# Editing a minibinder against thioredoxin

The target is thioredoxin from Actinomycetes: MSNARDVTAETFDTEVLQSSKPVVVDFWADWCRPCLAFAPILDQLASDHSDKINLVKVDTEAEPQLAAKYGIMALPTLKVFVNGEVVNSLSGLRSKAALETELAGILS

The starting design was a 68-residue minibinder: ESLRERILRFLREEARREGLSPRIWYLESFFYHIYEDDNGRSRIEIRGRLRDRNGNERRLKVEAPFRQ

The predicted pose of the binder on its target:
């Protein structure tokens, strides 16, 4: 079970766009096996870097139009927001170490 | 042919099989993931959402072999 906060179209502006910290947004669906495998990896990343990033998740079954706004097609997809703008987009399951390398600019 | 075009073709063929006319039903969104089955073969799972002018919704699921 993921510890990330669920974000909807109604809370996205506050939780993601107006955040003072970088926000990693996990776009996922419950039918997507790699999405389910990614959840514990992302929880550990957020726990280890809690002073640097926030982690939230968007259920693409519940929020298909929010996902479409950000061009989501492949699942899972991470969108990284800094000061209300997307600074990184990562598609597919990967290890925590790979994420730390790919996101080094916001974790260091 | 791009991956997006291949996915749209899968979805159009599935819609046709289900009797969903493209004159009535438009594709609102789709999502996909690519995975390996138990035999190590690549597969794609696609979920599409179709909508008509009255707001009615139909869902499509396609699973198929997938080759890059």
């Amino acid at each position: 079970m993921s510890n990330a906060r669920d974000v909807t179209a109604e809370t996205f502006d506050t939780e993601v766009l107006q955040s003072s910290k970088p926000v990693v947004v996990d776009f996922w669906a419950d039918w997507c096996r790699p999405c389910l495998a990614f959840a514990p990896i992302l929880d550990q990343l957020a726990s280890d870097h809690s002073d640097k990033i926030n982690l939230v998740k968007v259920d693409t079954e519940a929020e298909p139009q929010l996902a479409a706004k950000y061009g989501i097609m492949a699942l899972p997809t991470l969108k990284v927001f800094v000061n209300g703008e997307v600074v990184n987009s990562l598609s597919g399951l990967r290890s925590k170490a790979a994420l730390e390398t790919e996101l080094a600019g916001i974790l260091s | 042919e791009s991956l997006r075009e291949r996915i749209l073709r899968f979805l159009r063929e599935e819609a046709r099989r289900e009797g969903l006319s493209p004159r009535i039903w438009y594709l609102e969104s789709f999502f996909y993931h690519i995975y390996e089955d138990d035999n190590g073969r690549s597969r794609i799972e696609i979920r599409g959402r179709l909508r008509d002018r009255n707001g009615n919704e139909r869902r499509l699921k396609v699973e198929a072999p997938f080759r890059q």

All structures and outcomes here are computed predictions, and none has been confirmed by experiment.

## F31H

The binder's Phe31, on its first strand, nestled among the target's Trp31, Thr60, Pro64, Ala67, Ile72, Met73 and Leu75. With histidine there, the modelled interaction got much weaker, and the mutant could not be placed reliably. A smaller, more polar ring probably suits this largely hydrophobic pocket poorly. The starting design remained the parent, the best so far.

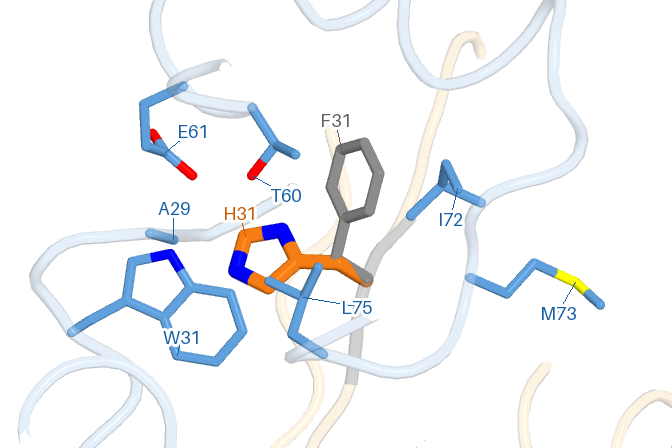
F31H, overlaid on the parent's pose near the target's Trp31, Ile72, Met73 and Leu75, with the old side chain gray, the new one orange and target residues blue. Only one of the repeated predictions is pictured each time, with dashes for its possible hydrogen bonds; the text follows the consensus of the predictions, so the two can differ.

## R49V/R59E

On the binder's second strand, Arg49 hydrogen-bonded to the backbone of the target's Glu61 and touched Pro64. The binder's Arg59, on the third strand, formed a salt bridge with Glu61. Replacing both was predicted to be very harmful, leaving no dependable pose. Valine has no side-chain hydrogen-bond donor and glutamate would likely repel Glu61, so either edit could be responsible.

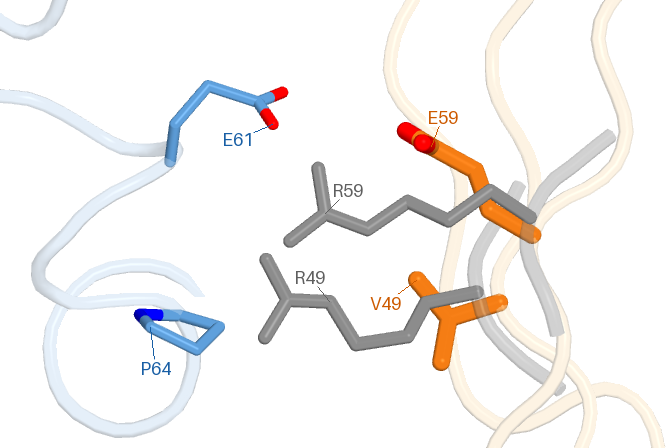
R49V/R59E beside the target's Glu61 and Pro64.

## L8Y/F30A

Leu8, in the binder's helix, had no lasting target contact, while Phe30 on the first strand lay against the target's Met73. The modelled interaction got stronger, and this mutant became the parent. The binder's Tyr8, Arg4 and Ile7 now all met Met73, which Ala30 only grazed. The binder's Arg49 also gained a salt bridge to the target's Glu61 while leaving Pro64. Shrinking residue 30 may have let the helix close around the methionine, though neither edit was tested alone.

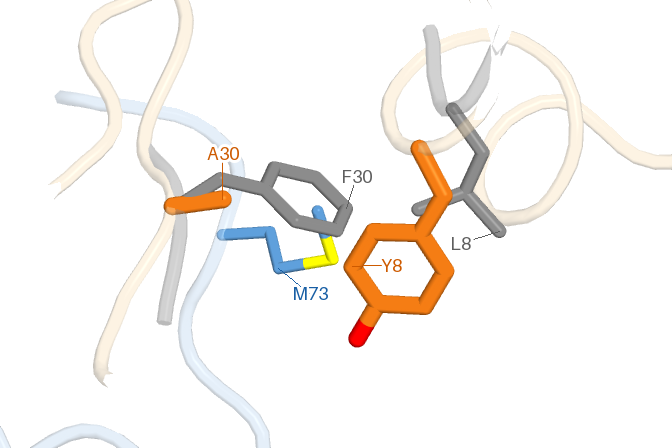
L8Y/F30A around the target's Met73.

## E18D/S21D/P22L/S29P

The binder's Glu18 in the helix and Ser21 and Pro22 in a loop were off the interface, and Ser29 on the first strand just brushed the target's Pro64. The set was predicted to be harmless. Pro29 reached the target's Gln65 and Ala68, but with no net benefit, so the parent stayed.

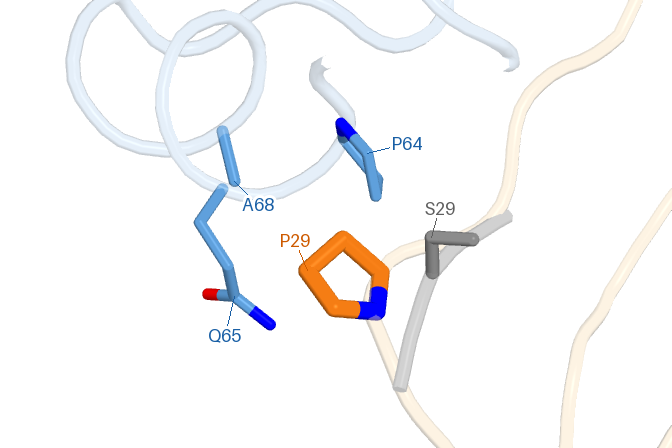
S29P near the target's Pro64, Gln65 and Ala68.

## E28Q/A30F/F31I/E45Q

In the binder, Glu28 skimmed the target's Gln65, Ala30 sat by Ile72 and Met73, Phe31 filled the pocket, and Glu45 on the second strand leaned on Trp31. The modelled interaction got far weaker. The binder's Ile31 missed the target's Ala67 and Ile72, and with Phe30 back against Met73, the binder's Ile7 lost its contact there. An underfilled pocket and a crowded methionine are both plausible causes.

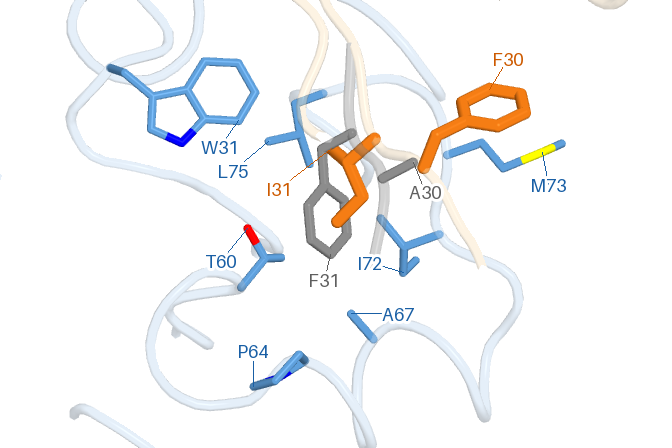
A30F and F31I among the target's Trp31, Ala67, Ile72, Met73 and Leu75.

## F31I/E45S/R47N/R49P

These edits replaced the binder's pocket residue Phe31, its Glu45 and Arg47 against the target's Trp31, and its Arg49 bonded to Glu61. Together they were predicted to be highly harmful, and no trustworthy complex emerged. Several contacts were at risk at once, and proline may also have distorted the second strand.

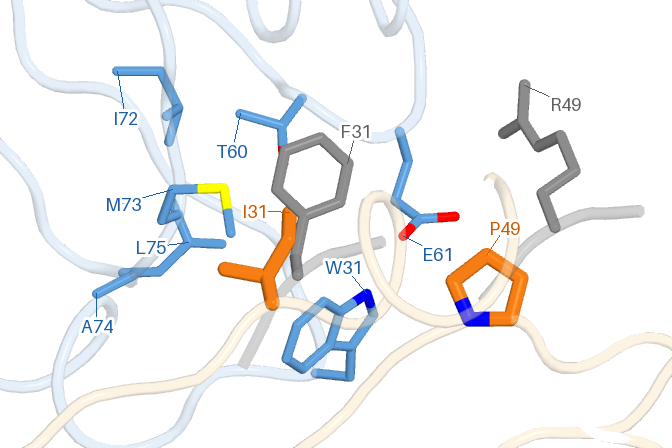
F31I and R49P near the target's Trp31, Glu61 and Met73.

## R47H

The binder's Arg47 rested against the target's Trp31. This single edit made the modelled interaction weaker and was set aside. His47 still touched the tryptophan, so the contacts offer no clear explanation.

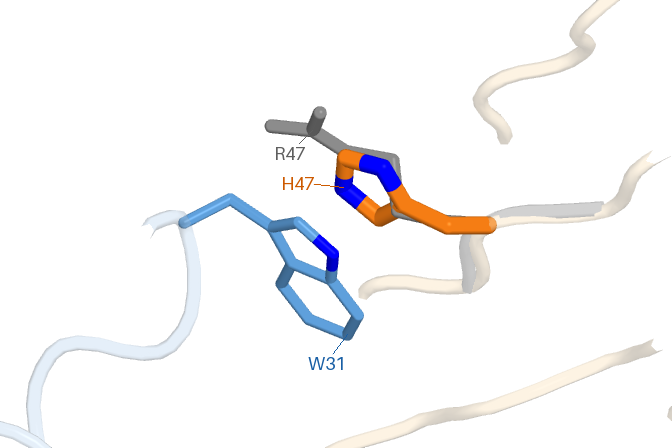
R47H next to the target's Trp31.

## R4V/F31Y/Y32L/H33V

The binder's Arg4 touched the target's Met73, and Phe31 occupied the pocket. Its Tyr32 made backbone-to-backbone hydrogen bonds with the target's Met73 and Leu75 while contacting Met73 and Ala74, and its His33 covered the target's Trp31, Cys32 and Pro34. The modelled interaction got drastically weaker, with the binder's position left uncertain. Losing the rings at 32 and 33 may have removed much of the packing, but no single edit can be blamed.

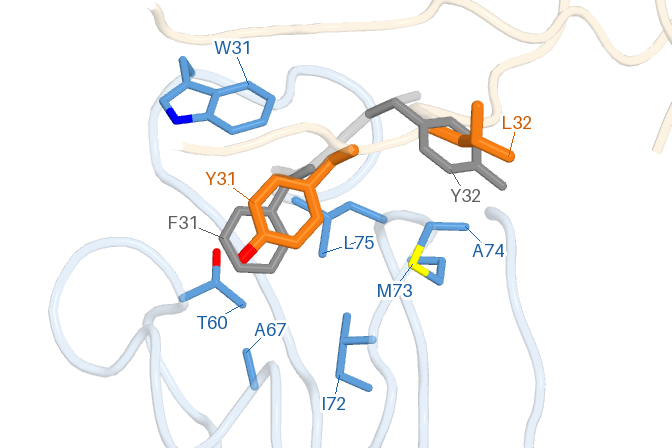
F31Y and Y32L by the target's Trp31, Met73, Ala74 and Leu75.

## Y35F

Tyr35, further along the binder's first strand, made no regular contact with the target. Removing its hydroxyl was predicted to be harmless. Phe35 stayed clear of the target too, and the parent was unchanged.

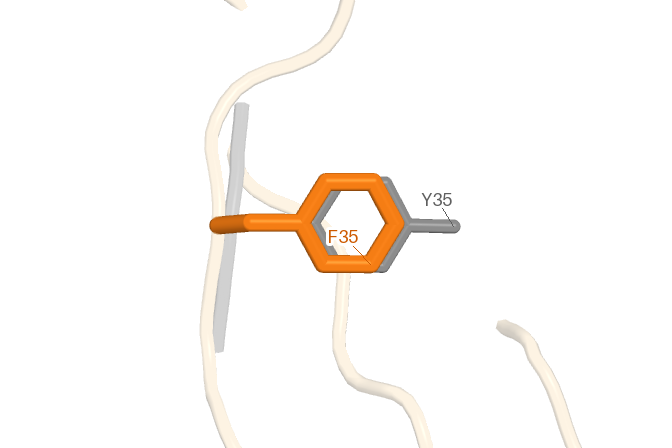
Y35F, with no target residue close enough to draw.

## S29T

The binder's Ser29 only brushed the target's Pro64. Threonine was predicted to be helpful, and the mutant took over as parent. Thr29 settled against Pro64, as did the binder's Arg49, while the binder's Glu28 gained a hydrogen bond to the target's Gln65. The added methyl group probably gave the proline ring more surface to rest on, and threonine's preference for strands may have helped.

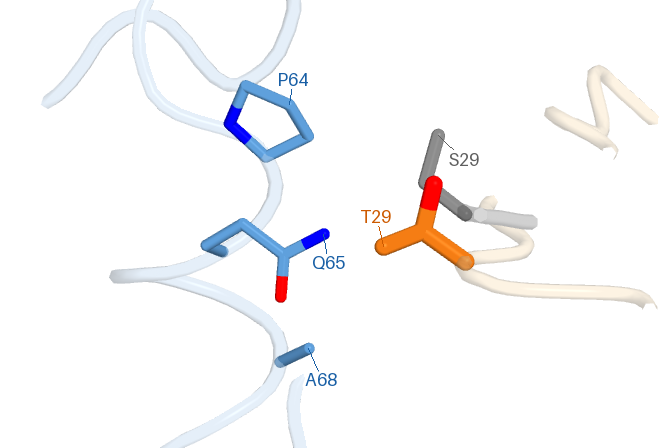
S29T beside the target's Pro64, Gln65 and Ala68.

## A30G/Y32F

The binder's Ala30 lightly touched the target's Ile72 and Met73, and its Tyr32 paired with the backbone of Met73 and Leu75. Although each edit removed very little, the modelled interaction got much weaker and no convincing pose remained. Glycine may have loosened the pairing strand, or the tyrosine hydroxyl may matter in a way its contacts did not reveal.

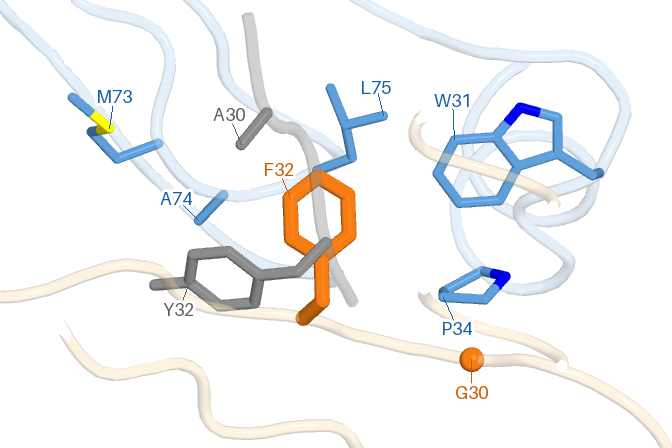
A30G/Y32F near the target's Met73, Ala74 and Leu75.

## F66L

Phe66 lay in a loop near the binder's end, without sustained target contact. Leucine was predicted to be harmful and was not kept. It made no contact either, so any effect was presumably indirect, perhaps through the binder's own fold.

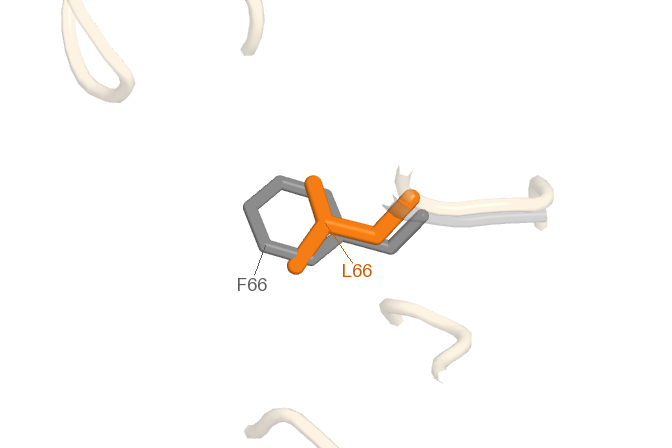
F66L, with no target residue within drawing range.

## Y35R/R47E

The binder's Tyr35 was off the interface, and its Arg47 lay on the target's Trp31. The pair weakened the modelled interaction sharply. The new Arg35 sat close to the target's Arg33, and the new Glu47, though still on Trp31, was near the target's Glu61. The binder's Glu45 also lost touch with Trp31. Repulsion between like charges is a likely cause at either site.

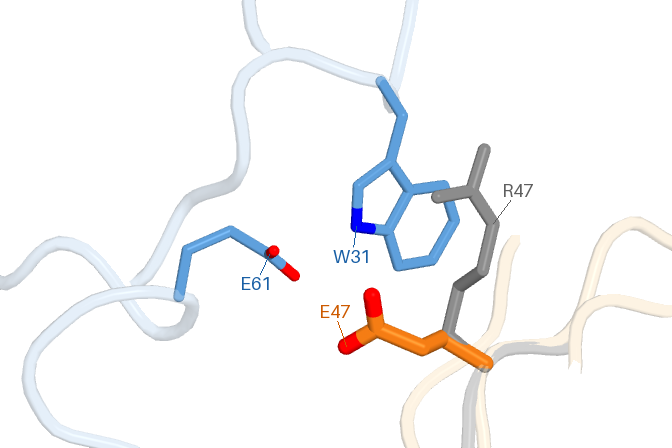
R47E with the target's Trp31 and Glu61.

## Y8D/E28P/F31Y/R49S

In the parent, Tyr8 met the target's Met73, Glu28 bonded to Gln65, Phe31 held the pocket, and Arg49 engaged Glu61 and Pro64. Changing all four was predicted to be severely harmful, and the mutant found no reliable placement. Serine likely could not replace arginine's bonds to Glu61, and proline may have disturbed the first strand.

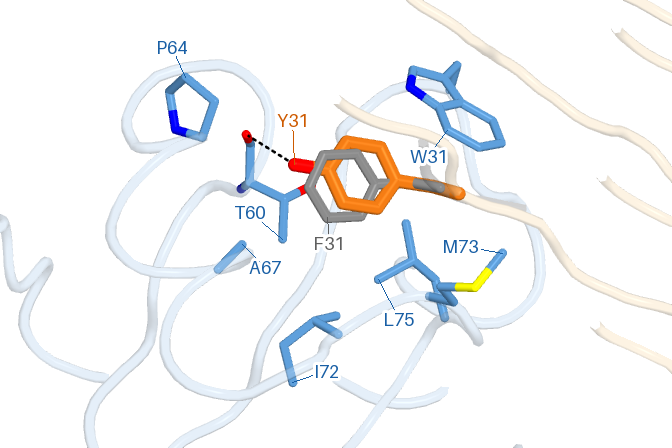
F31Y amid the target's Trp31, Thr60, Ile72, Met73 and Leu75.

## Y8E/R23S/E28Y/F31Y

The binder's Tyr8 on the target's Met73, Glu28 on Gln65 and Phe31 in the pocket were replaced again, along with Arg23, a loop residue off the interface. The modelled interaction held about level, and the parent stayed. The binder's Tyr31 kept most of the pocket contacts and hydrogen-bonded to the backbone of the target's Thr60. Its Glu8 lost Met73, and its Tyr28 took over Pro64 from Thr29 and Arg49. Gains may have offset losses, but the pocket evidently could accommodate tyrosine, so the earlier F31Y mutants probably owed much to their other edits.

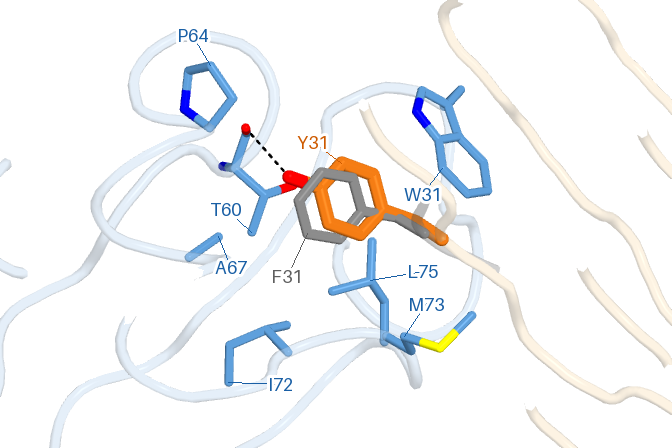
F31Y in the pocket lined by the target's Trp31, Thr60, Ala67 and Ile72.

## H33F/Y35F/R47H/A64V

The binder's His33 covered the target's Trp31, Cys32 and Pro34, and its Arg47 touched Trp31. Its Tyr35 and third-strand Ala64 were off the interface. The modelled interaction got stronger, making this mutant the parent.

The binder's Phe33 kept the histidine's contacts and added the target's Arg33, which also gained a salt bridge from the binder's Glu45 and a faint contact from Phe35. His47 stayed on the target's Trp31 and Val64 made no contact, while the binder's Glu28 left Gln65 and its Phe31 left Pro64. On their own, Y35F had been predicted to be harmless and R47H harmful. That makes a hydrophobic ring at 33 an appealing explanation, though A64V or the combination could have contributed.

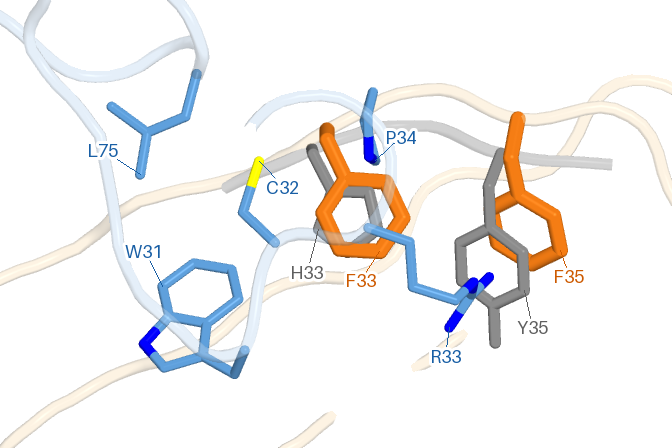
H33F and Y35F by the target's Trp31, Cys32, Arg33 and Pro34.

## E28Q/Y32H/F33I/E45D

The binder's Glu28 now had no regular partner, and its Tyr32 paired with the target's Met73 and Leu75. Its Phe33 spanned the target's Trp31 to Pro34, and its Glu45 bridged to Arg33. The edits were predicted to be very harmful. The binder's His32 kept the backbone bonds and added another to Met73, but no longer packed against that residue. Its Ile33 traded the target's Trp31 and Arg33 for Leu75, and the shorter Asp45 lost the salt bridge. These losses apparently outweighed new contacts from the binder's Gln28 to Pro64 and Phe35 to Pro34.

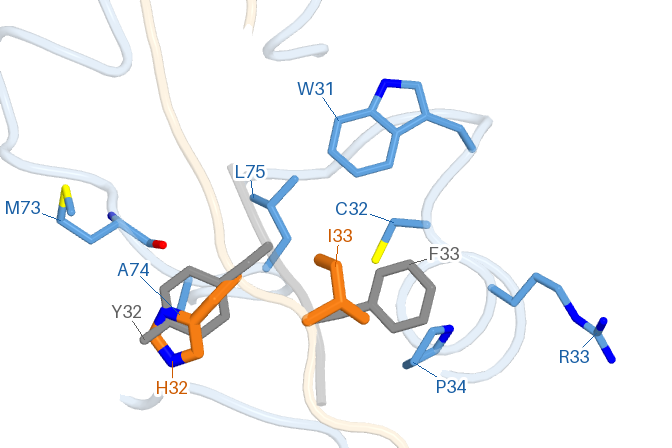
Y32H and F33I along the target's Trp31, Pro34, Met73 and Leu75.

## L20I

The binder's Leu20 sat in a loop outside the interface. Isoleucine left the modelled interaction essentially unchanged and made no target contact either, so the parent was retained.

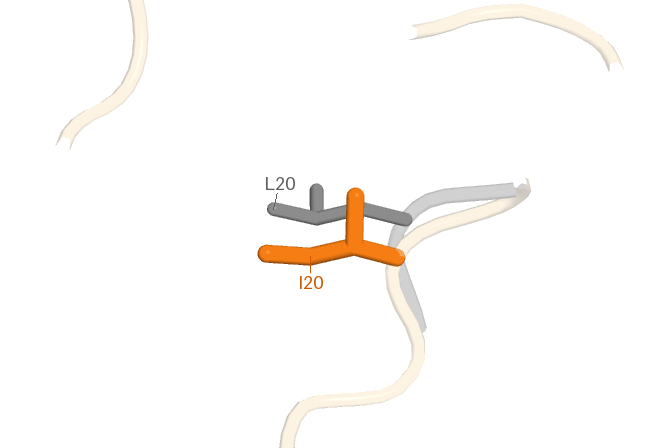
L20I, with no target residue nearby to draw.

## E14Q/S21D

Neither Glu14 in the binder's helix nor Ser21 in the following loop engaged the target. These edits were predicted to be harmless but were not adopted. Both new residues remained off the interface, where their charge probably mattered little.

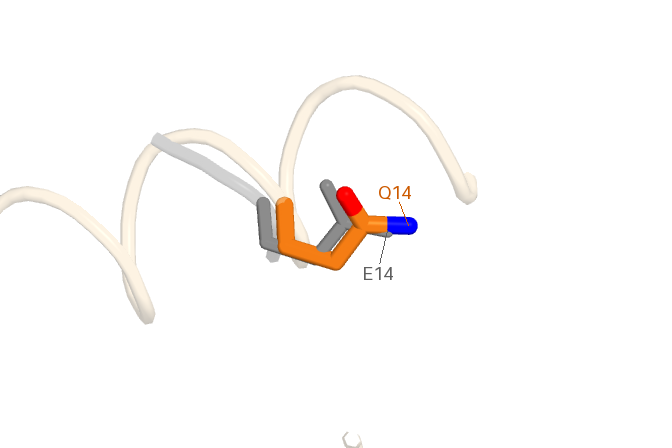
E14Q, with no target residue close enough to show.

## The final design

The best design carried L8Y/S29T/F30A/H33F/Y35F/R47H/A64V. Its modelled interaction was far stronger than the starting design's, and its interface was predicted with confidence.

Its sequence was: ESLRERIYRFLREEARREGLSPRIWYLETAFYFIFEDDNGRSRIEIHGRLRDRNGNERRLKVEVPFRQ

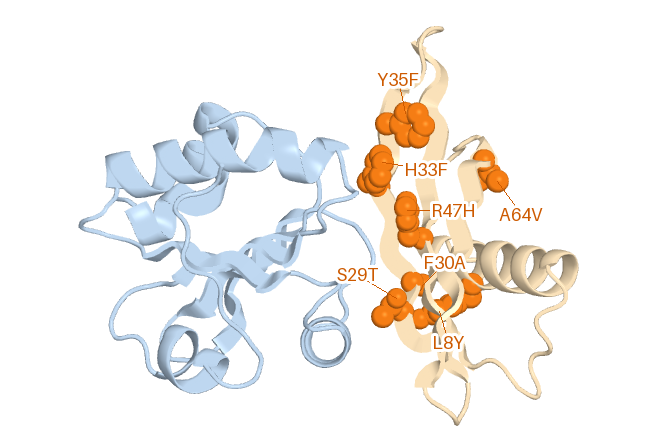
The final complex, with the target pale blue, the binder pale orange and side chains that differ from the start as orange spheres.

## What this target wants

The predictions favor a binder whose first strand carries the interface with three consecutive aromatic residues. Position 31 suits phenylalanine in the pocket around the target's Trp31, Ile72, Met73 and Leu75, with tyrosine tolerated in one combination. Tyrosine at 32 pairs with the backbone of the target's Met73 and Leu75, and phenylalanine at 33 covers the target's Trp31 through Pro34.

Around that core, they favor threonine at binder position 29 against the target's Pro64, and alanine at 30 with Arg4, Ile7 and Tyr8 gathered around the target's Met73. Charges should be complementary, with the binder's Arg49 and Arg59 facing the target's Glu61 and its Glu45 reaching the target's Arg33. Binder position 47 rests on the target's Trp31, where histidine was carried forward only in combination.

The predictions argue against histidine at binder position 31 and leucine at 66. With less certainty, since these edits came in groups, they also disfavor isoleucine at 31, glycine at 30, replacing Tyr32 or Arg49, losing the ring at 33, and placing like charges near the target's Arg33 or Glu61.